The target is a bacterial HTH marR-type domain-containing protein.

Target sequence: MAKKYTQIDSDTGEEVGSFVAIIRPKQKSAFERHFTMNQAALLLIANELNHDQMRVLMALLADLDYENYIQVSQMDIAKILKMQKSNVSRAVKNLLEFGVILEGPKIGRSKTYRLNPQFGWKGTVSNHKKALKHGLSVIDGGRVS

Starting binder sequence: SKSKLNRRFLKLARKEKGHYVRIFIIKDKNGKVKEVKLEVEGAENEEKLGMTKEELDEIAREMKKMINGEQ

Predicted structure:
């Protein structure tokens, strides 16, 4: 059963969008939360990442949360992957340089990361479009300060 | 050096424009990855995708192994 829904800005009452939903039985499943990766992301990681960089990326993706936030310490990654902390740090630095991940906001003293929205997305389509607009404006390797 | 996963991702990436891979990563209560599953969005069947379900499951298994530090 398909039904159209309208999104309303709660502060202004303005219509900000609409969508069609299929009503389904509610299921609690281990697979209810997914993320996407596009062709360009797969090409870049397949061609450019070495073994350590791929392992670290996979560990980061295992902790990918909505809107592409990643809250996992390099020490925990090193423990999980049984890698030296220095090799994890180097791999993370490489992933940042490739633009595969971005620096996220600091939470207290802890660094966080975000998956580059140009590579994939976990969240709503609307928020993906917003993130892509911001992600297209400033990339150091793209000759924008 | 590159891994087996690099070659598998390359094969998956050589598809028509507009394909997305849906990736499901399921953790147990201890935070260890219990299962990885891949679905290709925009492909109607294995013939159009050029990859079998078994090939996608192999990618998922390799991802799970890497995430859990088994390689």
């Amino acid at each position: 059963m398909a039904k159209k829904y309208t999104q309303i800005d709660s502060d202004t009452g303005e219509e900000v969008g609409s969508f069609v939903a299929i009503i389904r039985p509610k299921q609690k499943s281990a697979f209810e939360r997914h993320f996407t990766m596009n062709q360009a992301a797969l090409l870049l990681i397949a061609n450019e990442l070495n073994h350590d960089q791929m392992r670290v990326l996979m560990a980061l993706l295992a902790d990918l949360d909505y809107e592409n936030y990643i809250q996992v310490s390099q020490m925990d990654i090193a423990k999980i992957l049984k890698m030296q902390k220095s090799n994890v740090s180097r791999a993370v630095k490489n992933l940042l340089e490739f633009g595969v991940i971005l620096e996220g906001p600091k939470i207290g003293r802890s660094k966080t990361y975000r998956l580059n929205p140009q590579f994939g997305w976990k969240g709503t389509v609307s928020n993906h479009k917003k993130a892509l607009k911001h992600g297209l404006s400033v990339i150091d390797g793209g000759r924008v300060s | 050096s590159k891994s087996k996963l690099n070659r598998r991702f390359l094969k998956l990436a050589r598809k028509e424009k507009g394909h997305y891979v849906r990736i499901f990563i399921i953790k147990d209560k201890n935070g260890k990855v219990k299962e990885v599953k891949l679905e290709v969005e925009g492909a109607e069947n294995e013939e159009k995708l050029g990859m079998t379900k078994e090939e996608l499951d192999e990618i998922a298994r390799e991802m799970k192994k890497m995430i859990n530090g088994e390689q």

All structures and outcomes described here are computed rather than measured, with each effect judged by comparing predicted interfaces.

The first mutant changes the binder's methionine 51 to isoleucine, and it ranks higher than the starting design. This loop position makes no lasting contact with the target with either side chain, so the contacts do not explain the gain. A less flexible, branched side chain may help the binder's own fold, but that is conjecture. Ile51 is carried forward in the running best.

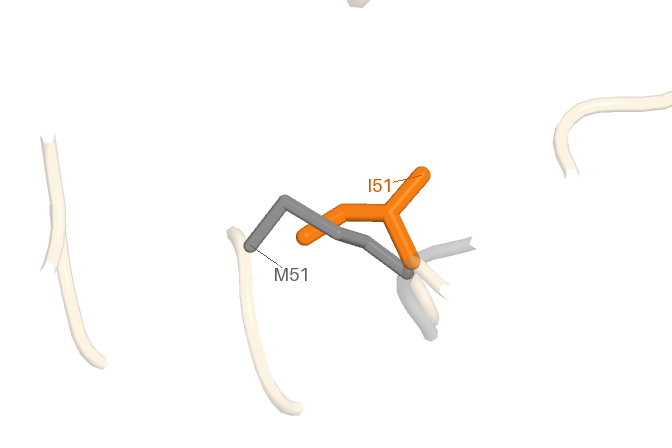
Methionine 51 to isoleucine, with no target residue near enough to draw; in the close-ups the old side chain is gray, the new one orange and target residues blue. These views use one predicted model apiece and draw its polar contacts as dashes; a bond that most other predictions lack is treated as absent in the text.

Changing arginine 8 to leucine together with tyrosine 20 to proline makes the modelled interaction stronger. Position 8, in the binder's first helix, has no steady contact with the target before or after. In the loop leading into the first strand, Tyr20 rests against the target's Thr36 and Asn38, whereas Pro20 only grazes these and Met37. Nearby, the binder's Glu16 takes over from its His19 in packing against the target's Gln39, and it also hydrogen-bonds to that residue's backbone. Leucine suits a helix and proline can stiffen a loop, but neither mutation can be credited separately. Both join the running best.

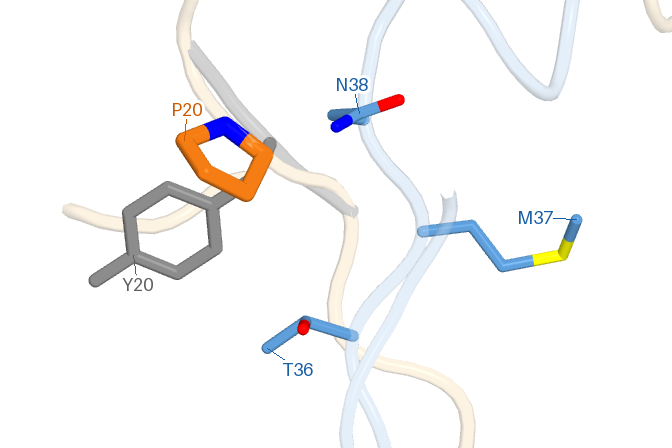
Tyrosine 20 to proline, beside the target's Thr36, Met37 and Asn38.

Mutating glutamine 71 to arginine leaves the ranking essentially unchanged. At the binder's C-terminus, Gln71 brushes the target's His51 and Arg55, and Arg71 brushes only His51. The terminus is probably too loosely engaged for an added charge to matter, and the running best keeps glutamine.

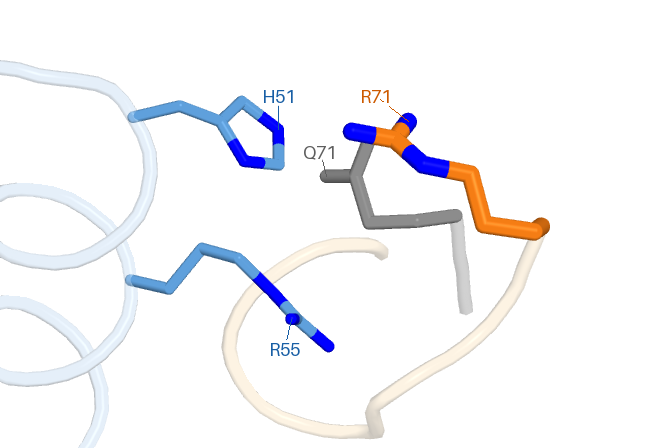
Glutamine 71 to arginine, with the target's His51 and Arg55.

With glutamate 16 changed to isoleucine, the design outperforms the running best in silico. This residue lies at the end of the binder's first helix. Isoleucine gives up the hydrogen bond to the backbone of the target's Gln39 but still packs against that residue, and the binder's Val21 replaces its Leu12 as a partner for the target's Leu42. A plausible reading is that a branched, nonpolar side chain fits here without the cost of stripping water from a carboxylate, which outweighs the lost bond. Ile16 is retained, alongside Leu8, Pro20 and Ile51.

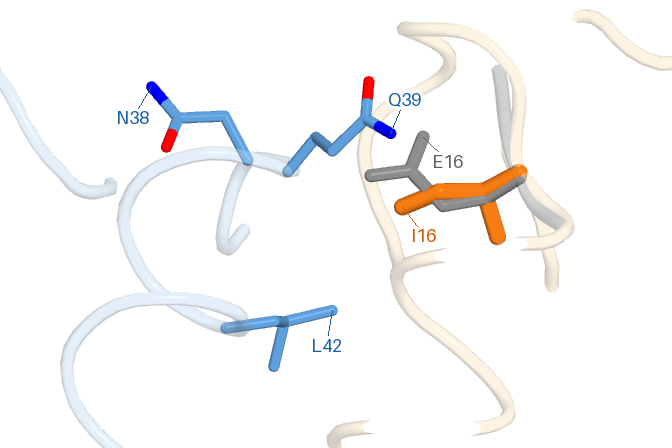
Glutamate 16 to isoleucine, near the target's Asn38, Gln39 and Leu42.

A mutant combining isoleucine 16 to glutamate with leucine 38 to isoleucine ranks lower. Glu16 recovers its hydrogen bond to the backbone of the target's Gln39, and the binder's Leu12 returns to the target's Leu42. Position 38, in the binder's second strand, stays clear of the target in both forms. The loss agrees with the preference for isoleucine at position 16 just seen, although a contribution from Ile38 cannot be excluded. Neither mutation is kept.

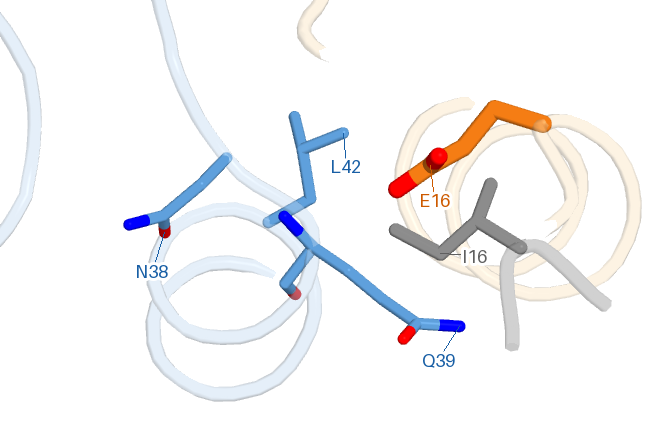
Isoleucine 16 to glutamate, near the target's Asn38, Gln39 and Leu42.

Changing isoleucine 16 to proline is predicted to destabilize the complex. Side-chain packing against the target's Gln39 gives way to hydrogen bonds from the binder's backbone at Pro16 and Lys15, and the binder's Leu12 again meets the target's Leu42. Further along the helix, the binder's Asn6 loses its hydrogen bond to the backbone of the target's Ile45. Proline lacks an amide hydrogen and may distort the end of the helix. Taken with the glutamate result, this suggests that nonpolar packing on Gln39 is worth more here than extra hydrogen bonds. Ile16 stays.

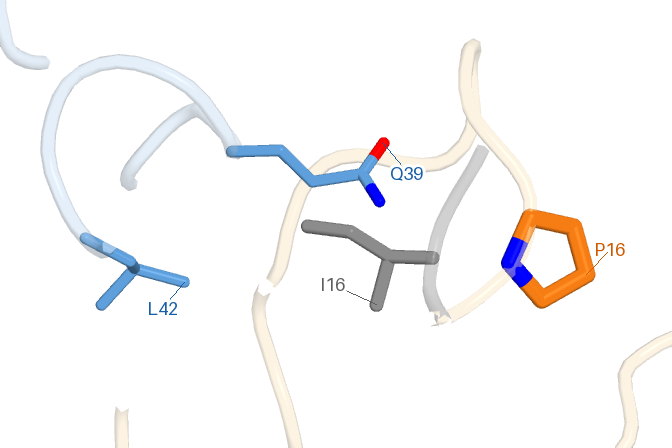
Isoleucine 16 to proline, with the target's Gln39 and Leu42.

Proline 20 to asparagine is computed to be neutral. Asn20 settles against the target's Thr36, which proline only skims. The binder's Val21 shifts from the target's Leu42 to Met37, the binder's Leu12 picks up Leu42, and the backbone hydrogen bond from the binder's Gly18 to the target's Gln39 disappears. These exchanges seem to cancel, so the proline ring is evidently not essential, although it remains in the running best.

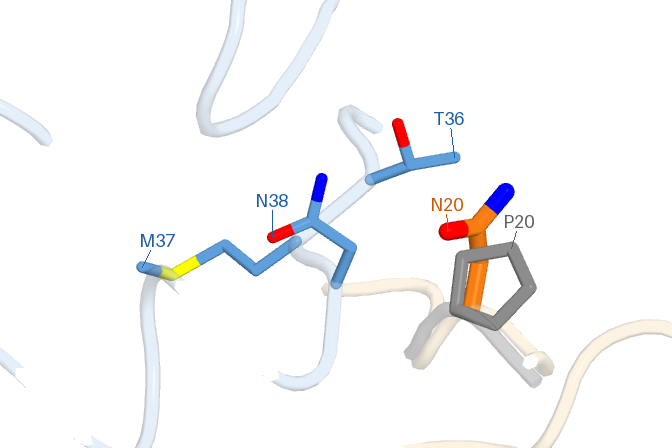
Proline 20 to asparagine, beside the target's Thr36, Met37 and Asn38.

Pairing proline 20 to serine with valine 21 to alanine also produces no clear change in rank. Ser20 touches the target's Thr36, Met37 and Asn38 as lightly as proline does. In the binder's first strand, Ala21 no longer reaches the target's Leu42, which the binder's Leu12 covers instead, but it preserves the main-chain hydrogen bond with the target's Met37. Such strand pairing depends little on the side chain, which may explain the tolerance. The running best is unchanged.

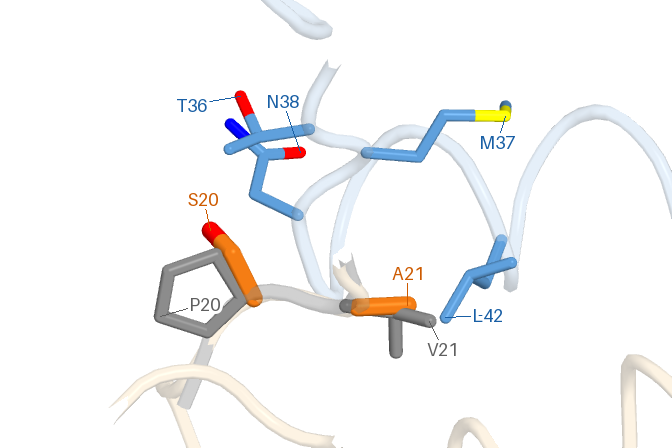
Valine 21 to alanine and proline 20 to serine, with the target's Thr36, Met37, Asn38 and Leu42.

When isoleucine 26 is mutated to aspartate and glutamine 71 to tyrosine, the modelled interaction is about as strong as before. Ile26, in the binder's first strand, has only a glancing contact with the target's Phe31, and aspartate loses it. Tyr71 lightly touches the target's His51 and Arg55, where glutamine has no steady contact in this comparison. Both positions appear peripheral, and neither mutation is adopted.

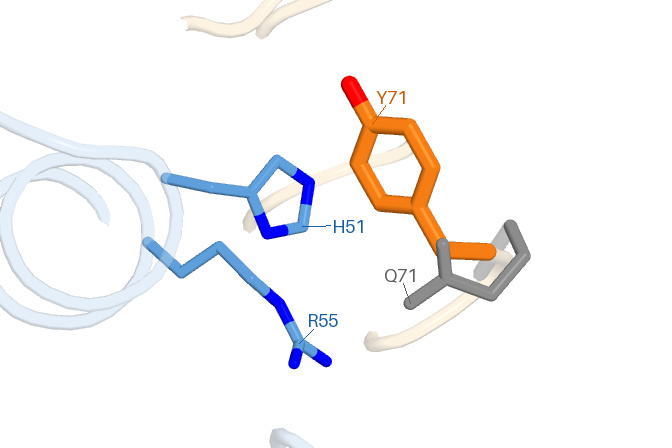
Glutamine 71 to tyrosine, with the target's His51 and Arg55.

A mutant carrying leucine 12 to valine and glutamine 71 to asparagine performs on a par with the running best in silico. The shorter Val12, in the binder's first helix, loses leucine's faint contact with the target's Leu42. Asn71 forms a hydrogen bond to the target's Arg55 that glutamine lacks. A bond at a mobile terminus probably gains little over hydrogen bonding to water, though small opposing effects are also possible. The pair is not carried forward.

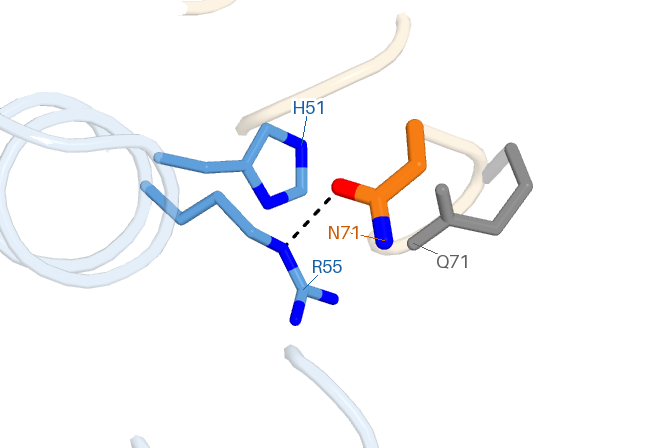
Glutamine 71 to asparagine, with the target's His51 and Arg55.

Phenylalanine 9 to isoleucine ranks about level with the running best. From the binder's first helix, Phe9 lies on a hydrophobic patch formed by the target's Leu42, Ile45, Met54 and Met58. Ile9 keeps Leu42 and Ile45, loses the methionines and gains Ala46. The patch thus seems to accept a smaller aliphatic side chain that packs in a different way. With nothing gained, Phe9 remains.

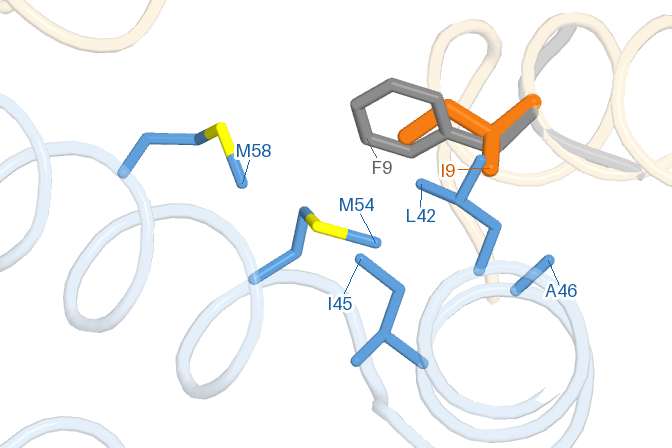
Phenylalanine 9 to isoleucine, among the target's Leu42, Ile45, Ala46, Met54 and Met58.

Changing lysine 48 to glutamate has no appreciable predicted effect. Neither side chain holds a contact with the target from this binder loop, which is consistent with a charge reversal making so little difference. Lysine is kept.

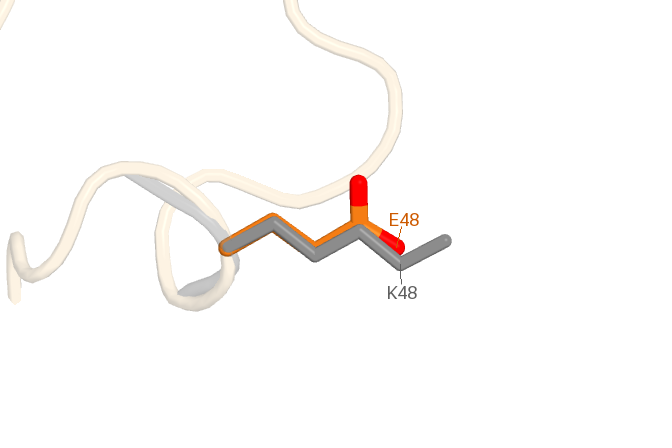
Lysine 48 to glutamate, with no target residue near enough to draw.

Phenylalanine 9 to tryptophan, combined with alanine 13 to lysine, is computed to be strongly unfavorable. Both positions lie on the face of the binder's first helix that meets the target. Trp9 retains only the target's Leu42, losing Ile45, Met54 and Met58. Ala13 sits closely against the target's Leu42 and Leu43 and makes a backbone hydrogen bond to Gln39, whereas Lys13 packs against Gln39 and Leu43 without that bond. The binder's Gly18 also loses its hydrogen bond to the target's Gln39, and its Val21 leaves the target's Leu42. A new contact between the binder's Phe24 and the target's Arg33 does not compensate.

Since Ile9 loses the methionines without penalty, that loss alone is unlikely to be the cause. More probably, added bulk or a charge against a nonpolar surface keeps the helix from seating, but the two mutations cannot be separated. Both are discarded.

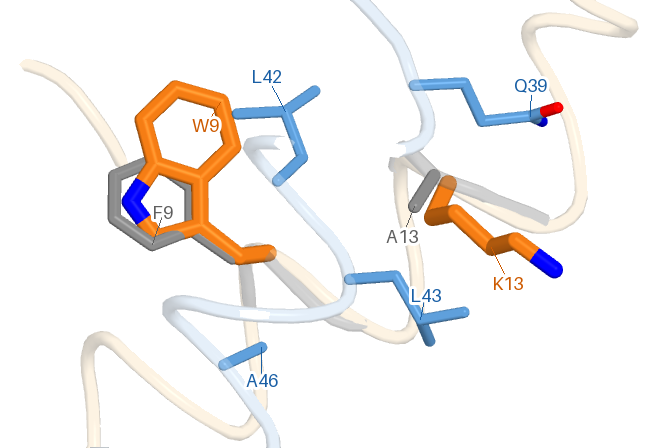
Phenylalanine 9 to tryptophan and alanine 13 to lysine, with the old binder laid onto the new pose and the target's Gln39, Leu42, Leu43 and Ala46 drawn.

With leucine 10 changed to methionine, the predicted stability of the complex holds steady. Leu10, in the binder's first helix, packs against the target's Ala46, and the longer methionine also reaches Leu43 and Asn47. The wider contact brings no advantage, perhaps because a more flexible side chain costs more to hold in place. Leu10 stays.

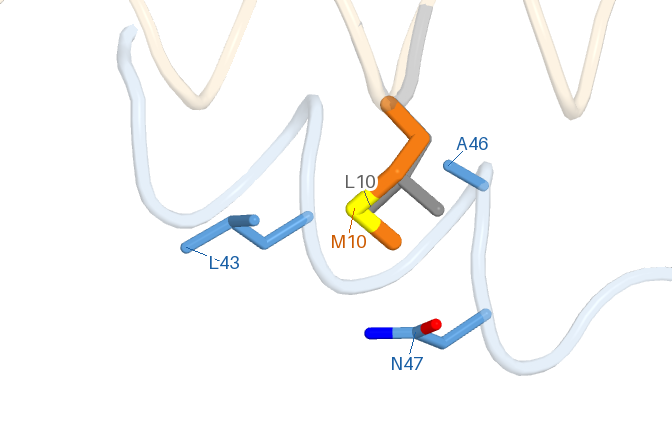
Leucine 10 to methionine, with the target's Leu43, Ala46 and Asn47.

Serine 3 to threonine neither strengthens nor weakens the modelled interaction noticeably. Both small hydroxyl-bearing residues rest against the target's His51 from the binder's N-terminal loop, and the extra methyl group finds no new partner. Serine is retained.

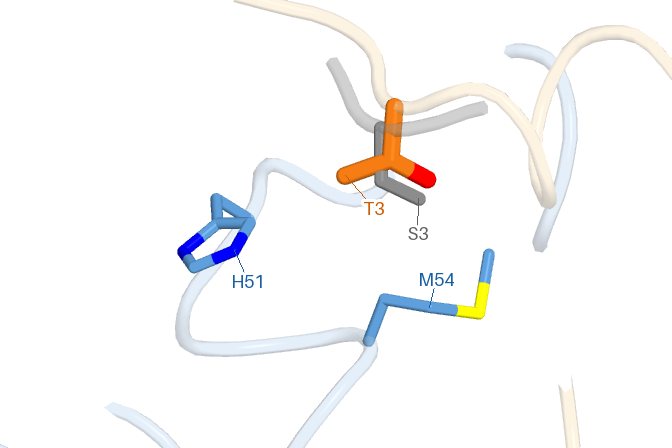
Serine 3 to threonine, near the target's His51 and Met54.

Mutating lysine 53 to glutamine leaves the design at much the same rank. This position in the binder's second helix does not engage the target with either residue, so removing its charge presumably matters little at the interface. The running best keeps Lys53.

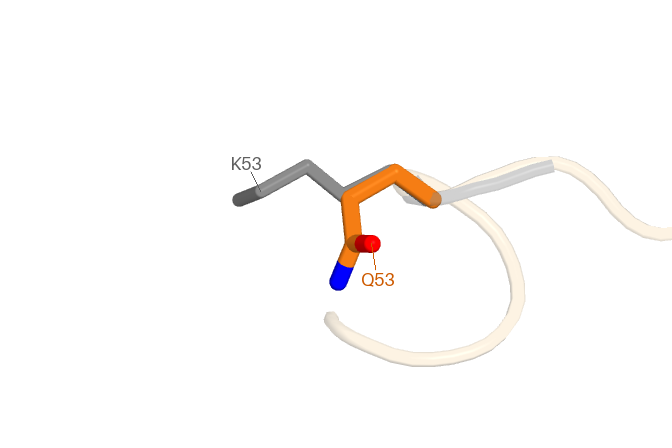
Lysine 53 to glutamine, with no target residue near enough to draw.

The best design overall therefore carries arginine 8 to leucine, glutamate 16 to isoleucine, tyrosine 20 to proline and methionine 51 to isoleucine. It ranks far higher than the starting design, and its interface is predicted with confidence.

Final binder sequence: SKSKLNRLFLKLARKIKGHPVRIFIIKDKNGKVKEVKLEVEGAENEEKLGITKEELDEIAREMKKMINGEQ

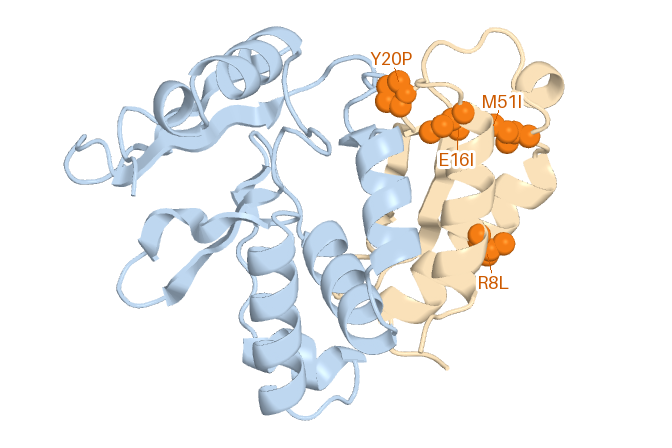
The whole final complex, with the target pale blue, the binder pale orange and the side chains that differ from the start shown as orange spheres.

Against this target, the predictions favor a binder that lays a closely fitting helix on the hydrophobic surface around the target's Leu42, Ile45, Ala46, Met54 and Met58. The binder's Leu5, Phe9, Leu10 and Ala13 cover this surface. Position 9 accepts phenylalanine or isoleucine, position 10 accepts leucine or methionine, and position 13 is safest left small. At position 16, isoleucine against the target's Gln39 is preferred to glutamate or proline. Polar anchors flank this packing: the binder's Asn6 bonds to the target's backbone at Ile45, Ala46 and Leu49, its Ser1 and Lys2 to the target's His51 and Asn47, and the backbone of its Ala13 and Gly18 to the target's Gln39.

The modelled interface also pairs the binder's first strand, through the main chain of Val21 and Ile23, with the target's Met37 and Phe35. The binder's nonpolar Ile23, Ile25, Met63, Met66 and Ile67 extend the packing over the target's Phe35, Met37, Met54, Arg55, Met58 and Ala62, and its Lys27 forms a salt bridge with the target's Asp63. These side chains are not varied here, so their importance is inferred from the structures alone. The binder's Ile51 and the pair Leu8 and Pro20 are favored despite little or no direct contact, while the substitutions tried at binder positions 3, 48, 53 and 71 offer no predicted gain. The predictions argue against trading the packing at position 16 for hydrogen bonds, and most strongly against placing a bulky tryptophan at position 9 together with a long, charged lysine at position 13.